Biochemist: The target is a methyltransferase small domain protein from Bacillaceae.

Target sequence: MHKGKIHSLRINYKKESLEDEKLKTYLDVLAELGIDSAHPGGPLLTKEILRKLNIQPTTRILDVGCGTGQTAAYISETYGAHVTAIDIHPKMLEKAKSRFSSLPQPVHLYQASVESLPFQPEQFDIVLCESVLSFVKLPKALQEIYRALKPHGKLIGIEAAHAQLSESDKKEICSFYQFRQLLTKKEWHLLLRKYGFRAIQMAAYSTTQYPADQTIFTLETRLSAETMAILNTHEYMKKRYGTQLGYCIFSCQK

Starting minibinder: MSRRKLADDYEVFQILVTKSGEIRYFVLEDDGEFREISKEEVERKLSALGASLSEEKVRAGLPSEFLSSSLVVLAPADFAEGTGYLVRAVRRRR

Predicted starting complex, target first:
Amino acid sequence: MHKGKIHSLRINYKKESLEDEKLKTYLDVLAELGIDSAHPGGPLLTKEILRKLNIQPTTRILDVGCGTGQTAAYISETYGAHVTAIDIHPKMLEKAKSRFSSLPQPVHLYQASVESLPFQPEQFDIVLCESVLSFVKLPKALQEIYRALKPHGKLIGIEAAHAQLSESDKKEICSFYQFRQLLTKKEWHLLLRKYGFRAIQMAAYSTTQYPADQTIFTLETRLSAETMAILNTHEYMKKRYGTQLGYCIFSCQK
Amino acid sequence: MSRRKLADDYEVFQILVTKSGEIRYFVLEDDGEFREISKEEVERKLSALGASLSEEKVRAGLPSEFLSSSLVVLAPADFAEGTGYLVRAVRRRR
């Protein structure tokens, strides 16, 4: 028996990953597994937030980083609202297109970055961001969101945030998740205000405040060793940083 | 909520079912490495979390039925040695 392979399954994953010309990322794994709402609280938290927004059939909503379209489809089916959805990931867009094709009302799907929205100013009553703003240049994204919102329109975010992480810990986390930045609650608040948002309501939650009630991904799909290695590292991040790393939920107005 | 957060009552395991049907257990350590542990140690750690393990269900490839409590089980992955499972075991507190 080769001790290295049995003793450390992580070593085997690492070797296979190094032989790949393009390393798979955590975001690639979410797309592969069809996971939306990749934040503590998952879809249940998202549905609670939506319920409080008084969404009407005439409401125009932009879902930024829509993933497989679970949230966008839910809004369209539940509230009858006018939903536009964007993502940049080809695998996510493929799955979202399939999901939207069965809806009684259209969800308008675009391949676009929030850093350069393909929309005229003042088109949306609500812009929803779920686990997307960590991957983008925030100044550009917030300027585009502000431009796209109608007067008195709302930005709703569920985004990664931290409390009291060291710089080396932030670097490790950002390197693995490929975050462009990782902000505290206070930094989020300051940044939103800087870009003109008002009536800012904000709460922060650590990863450990949401127990693992999440649905098992899929039992019929066999995972690659590379995918397992990335999921192993994600579990390590949660165990090591779970009291300091979490999510910020914010609501603010134009 | 802060009490539950402070307890940090969860463990991450890998379970390998070899091609011959042998079951091997690994636990995630604080340094990010998985270390092989005995069945008895796995049972002790699961018992401390209010959970138990069914090796019959593990051998049968029924990951949703491996454990008796609120756990997250990832889909199986193929290794040269057999089939591996990533398991997050979490203490239920209500």

Structural biologist: Every structure and binding outcome here is a computed prediction, not a measurement.

Biochemist: Does E to D at position 36 make a stronger binder than the starting design, our reference?

Structural biologist: No, it is predicted to be equivalent, so the reference stays. On strand 3, E36 only grazes target H7, and the shorter aspartate makes no lasting contact, so there seems little to lose.

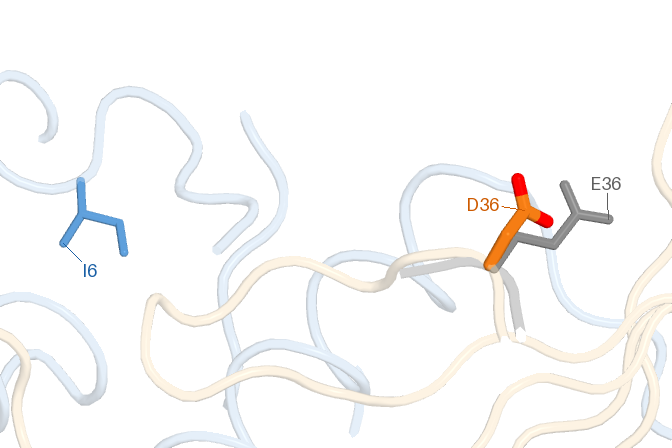
E to D at position 36 near target I6, with the old side chain gray, the new one orange and target residues blue. Only one of the repeated predictions is pictured each time, with dashes for its possible hydrogen bonds; a bond that most other predictions lack is treated as absent in the text.

Biochemist: Is complex formation favoured or disfavoured by P to I at position 76?

Structural biologist: Favoured in the prediction, and this design becomes the reference. Both residues, on strand 4, rest against target R222 and form a backbone hydrogen bond with target L223. The pose shifts, moving binder A75 from target L223 to M228. Isoleucine probably suits a strand better than proline does.

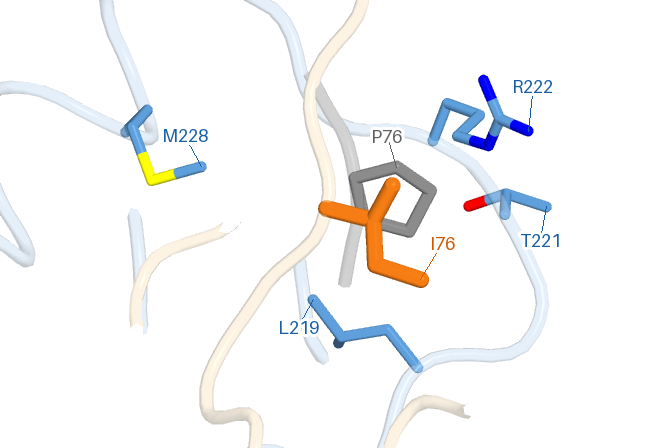
P to I at position 76, with target L219, T221, R222 and M228.

Biochemist: True or false: V to I at position 72 changes binding very little.

Structural biologist: False; predicted binding improves, and I72 is carried forward. On strand 4, valine brushes target I216, while isoleucine has no stable partner. The binder repositions and its E11 loses a salt bridge to target K239. These contacts don't explain the gain.

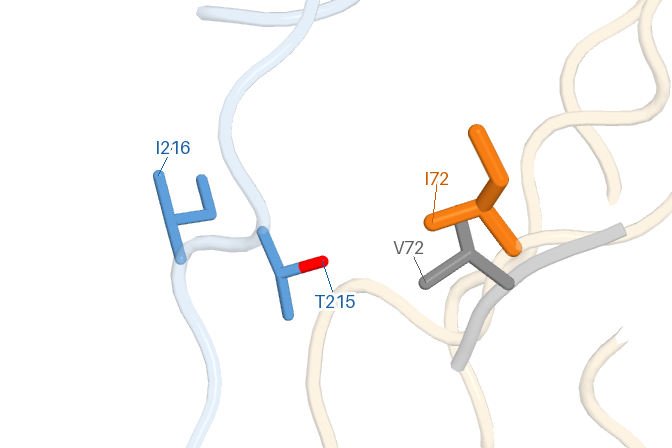
V to I at position 72, with target T215 and I216.

Biochemist: Is D to M at position 30 better, worse or the same for binding?

Structural biologist: Much worse, by prediction. The loop aspartate skims target Y236 and R240; methionine lies against R240 and the pose moves. Losing a negative charge near that arginine may outweigh the added packing.

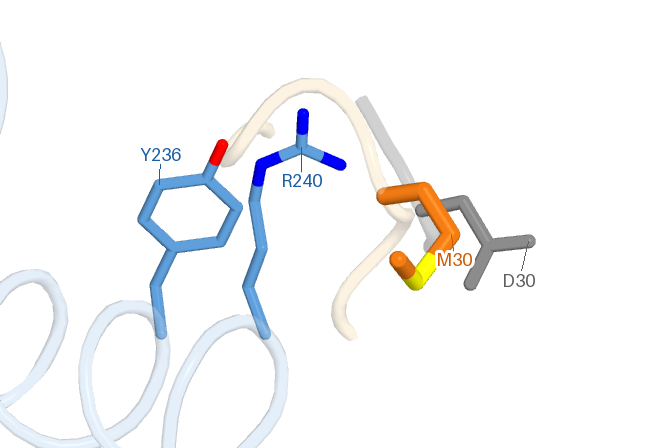
D to M at position 30, with target Y236 and R240.

Biochemist: Does R to Q at position 88 give a stronger binder than the reference?

Structural biologist: No, it is expected to be far weaker. From strand 5, R88 forms salt bridges with target D213 and E235, despite the nearby positive charge of target K238. The glutamine design cannot be placed reliably, plausibly because a neutral side chain cannot replace those bridges.

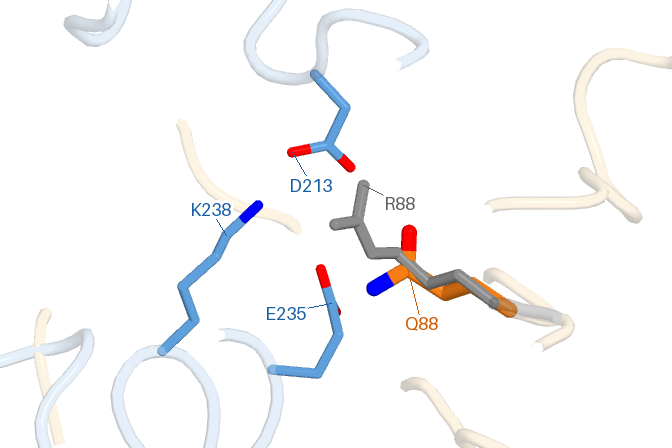
R to Q at position 88, laid onto the earlier design's pose, with target D213, E235 and K238.

Biochemist: Does F to K at position 79 favour or disfavour the complex?

Structural biologist: It strongly disfavours the modelled complex. F79, on strand 4, nestles against target L9, A225 and M228. With lysine, no dependable pose emerges; this nonpolar patch probably accommodates a charge poorly.

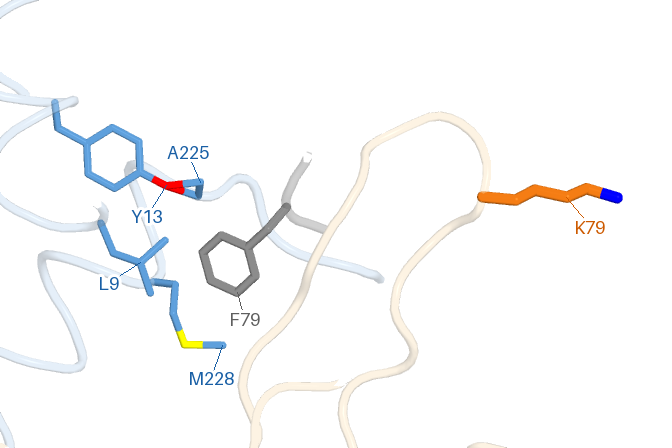
F to K at position 79, with target L9, Y13, A225 and M228.

Biochemist: True or false: E to I at position 33 makes little difference.

Structural biologist: False; computed binding deteriorates sharply. E33, on strand 3, touches target K5, hydrogen-bonds to H7 and pairs with the charge of R10. Isoleucine's side chain can make neither polar interaction, which may be why this design's placement is uncertain.

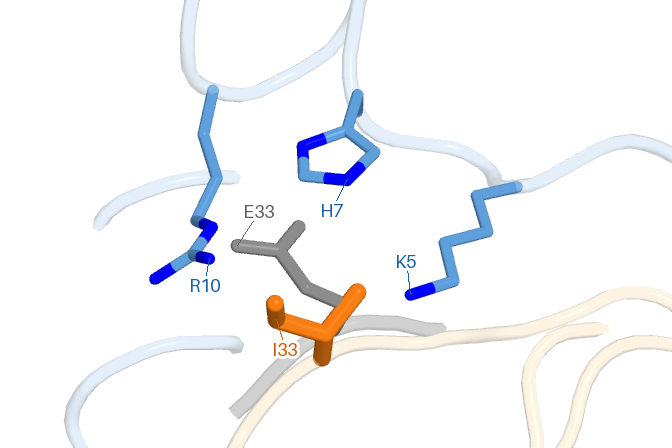
E to I at position 33, with target K5, H7 and R10.

Biochemist: Is A to V at position 77 better, worse or the same?

Structural biologist: Far worse in the prediction. A77, on strand 4, fits against target L223 and M228. Valine leaves no convincing arrangement, suggesting too little room for a branched side chain.

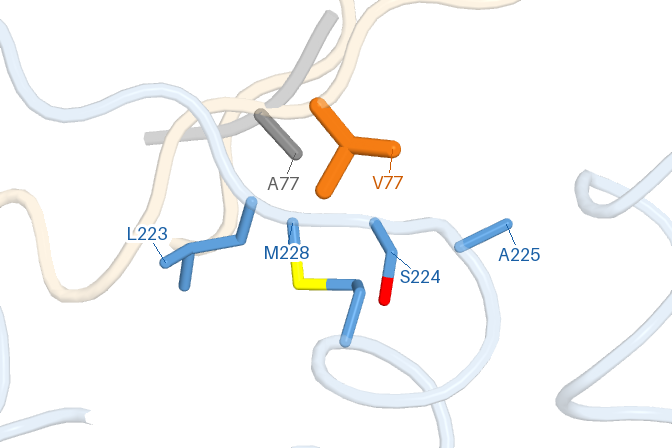
A to V at position 77, with target L223, S224, A225 and M228.

Biochemist: Does I to P at position 76 strengthen binding?

Structural biologist: No, predicted binding is much weaker. Restoring proline, now alongside binder I72, keeps the contacts with target R222 and L223 and adds L219. But the pose shifts: binder D78 loses its backbone hydrogen bond to target L223, binder F79 leaves target A225, and binder A75 trades target M228 for L223. Proline seems to unsettle its neighbours, even though binder E11 regains its salt bridge.

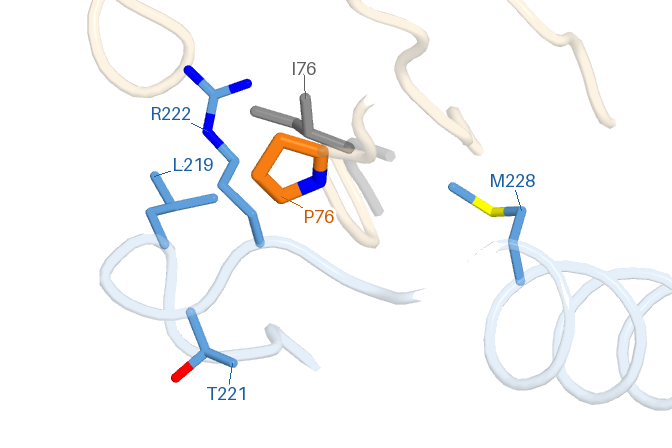
I to P at position 76, with target L219, T221, R222 and M228.

Biochemist: Is association favoured or disfavoured by Q to L at position 14?

Structural biologist: Heavily disfavoured, as computed. Q14, on strand 1, hydrogen-bonds to target N232; leucine cannot, and hardly reaches target L9. The lost bond is the likely cost, although binder R4 also comes against the like-charged target R240.

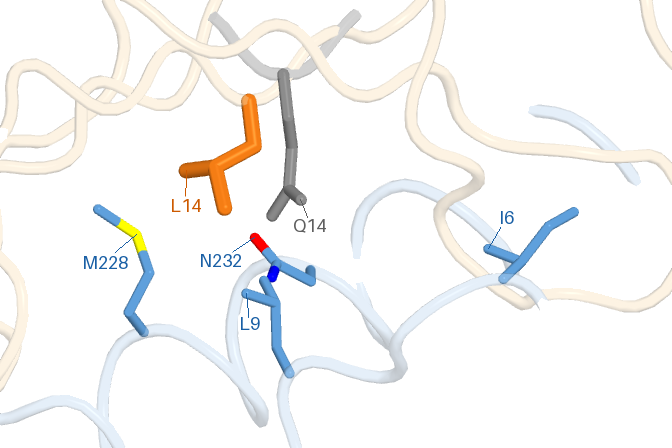
Q to L at position 14, with target I6, L9, M228 and N232.

Biochemist: True or false: F to D at position 79 leaves binding nearly unchanged.

Structural biologist: False; predicted binding falls steeply. The ring that meets target L9, A225 and M228 is gone, and the pose is unresolved. Since lysine also fares badly, this patch seems to need nonpolar bulk rather than either charge.

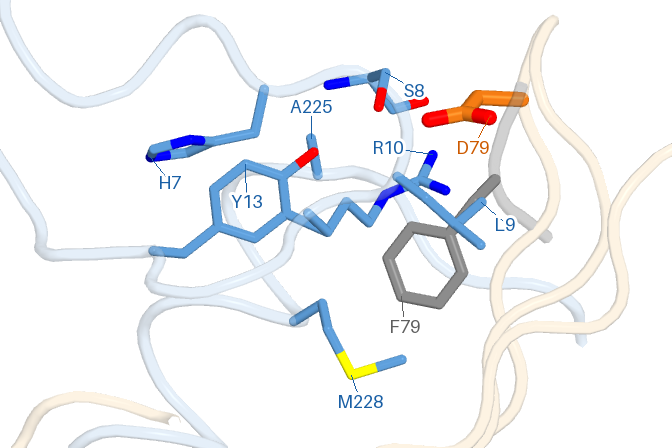
F to D at position 79, with target residues including L9, Y13, A225 and M228.

Biochemist: Is R to Y at position 4 better than the reference, worse or the same?

Structural biologist: About the same in the model, so R4 stays. This loop arginine has no persistent contact. Tyrosine reaches target L245 and G246 as the pose shifts, but that extra packing brings no evident benefit.

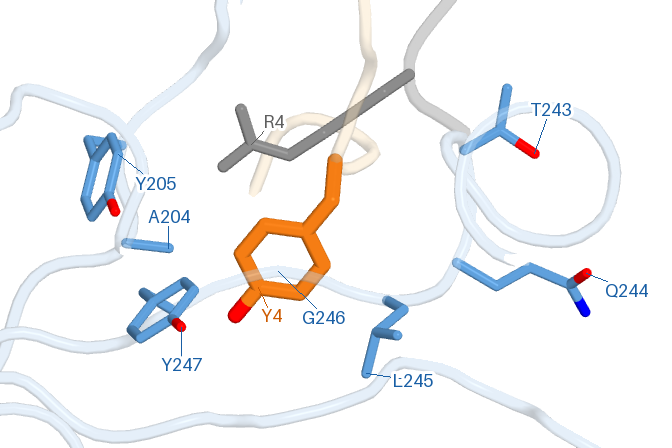
R to Y at position 4, with target residues including T243, L245 and G246.

Biochemist: Is the design with I to V at position 76 a stronger binder?

Structural biologist: No, it is predicted to be weaker. Valine keeps both the packing against target R222 and the backbone bond to target L223, so the contacts offer no clear cause. Isoleucine's extra carbon may fill the space better.

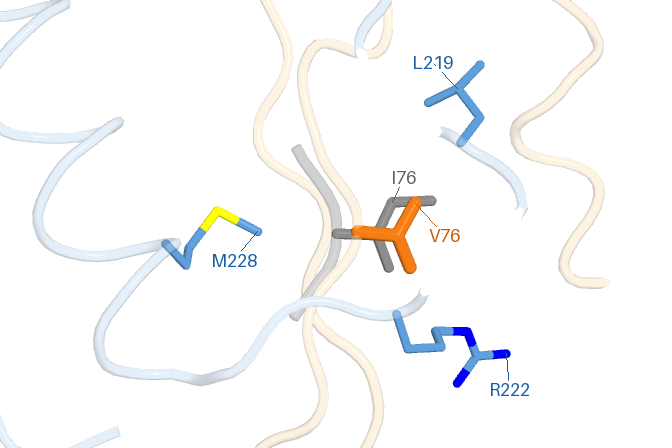
I to V at position 76, with target L219, R222 and M228.

Biochemist: Does Q to N at position 14 favour or disfavour complex formation?

Structural biologist: It greatly favours it in the prediction, and this design becomes the reference. Asparagine keeps the hydrogen bond to target N232 and adds packing against target L9, while binder L86 gains contact with target E235. Taken with the leucine result, this suggests that the amide matters and fits better on a shorter side chain.

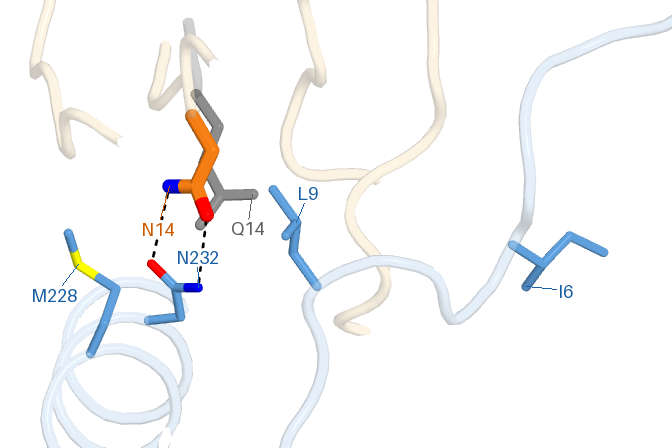
Q to N at position 14, with target I6, L9, M228 and N232.

Biochemist: True or false: V to N at position 12 has little effect on binding.

Structural biologist: False; modelled binding is far poorer. V12, on strand 1, sits against target E235, and asparagine hydrogen-bonds to it instead. Binder D30 gains a backbone bond to target Y236, but binder Y10 and L28 lose their packing against target K239, as does binder L86 against E235. The new bonds apparently cannot repay that loss.

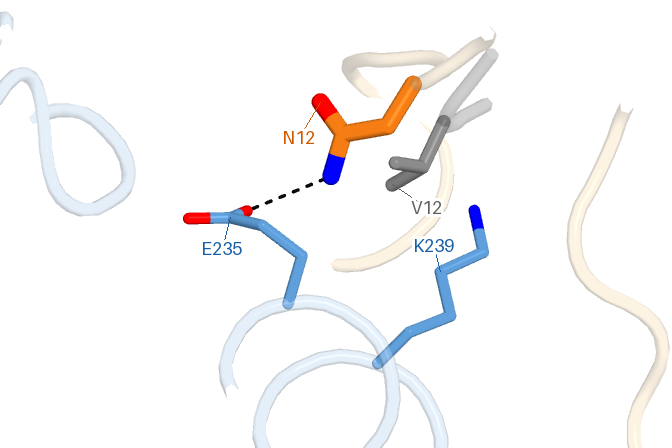
V to N at position 12, with target E235 and K239.

Biochemist: Is D to E at position 78 better, worse or the same?

Structural biologist: Predicted to be much the same, so D78 stays. Either acid on strand 4 makes a salt bridge with target R222 and a backbone bond with target L223, so length seems unimportant. Elsewhere, binder R4 bonds to target T243 and binder E11 pairs with target K239, while binder R3 nears the like-charged target R240.

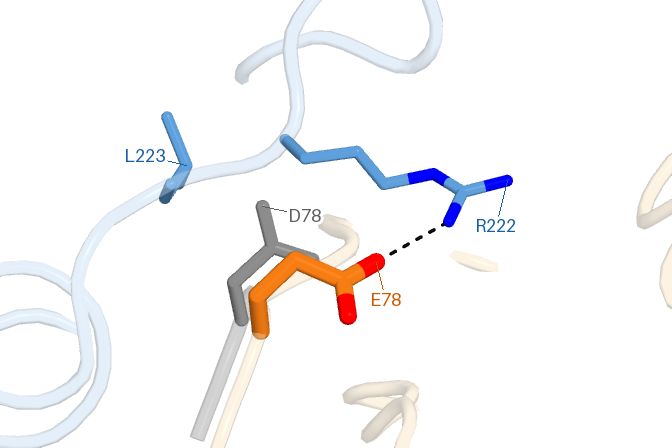
D to E at position 78, with target R222 and L223.

Biochemist: Which design is best overall?

Structural biologist: The one carrying three mutations: P to I at position 76, V to I at position 72 and Q to N at position 14. It is predicted to bind far better than the start, with a confidently modelled interface.

Final sequence: MSRRKLADDYEVFNILVTKSGEIRYFVLEDDGEFREISKEEVERKLSALGASLSEEKVRAGLPSEFLSSSLIVLAIADFAEGTGYLVRAVRRRR

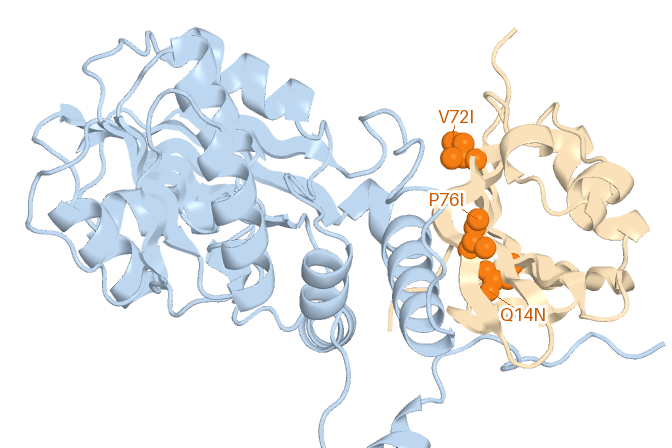
The whole final complex, with the target pale blue, the binder pale orange and side chains that differ from the start as orange spheres.

Biochemist: What does this target want from a binder?

Structural biologist: The predictions favour a strand whose backbone bonds to target L223 through binder positions 76 and 78. Along it, they prefer isoleucine at 76, a small alanine at 77, either acid at 78 facing target R222, and phenylalanine at 79 against target A225 and M228. Isoleucine also beats valine at 72, for unclear reasons.

Against the target helix bearing N232 and E235, they favour a short amide at binder position 14, nonpolar valine at 12 and positively charged arginine at 88. Binder Y10, L28, L74 and L86 add packing there, though no mutation tests them. Acids are preferred at binder positions 30 and 33, near target R240 and R10.

The changes to avoid are proline or valine at 76, extra bulk at 77, a charge at 79, asparagine at 12, a neutral residue at 88, and hydrophobic replacements at 14, 30 or 33. A new contact alone does not ensure better predicted binding, especially when existing ones are lost.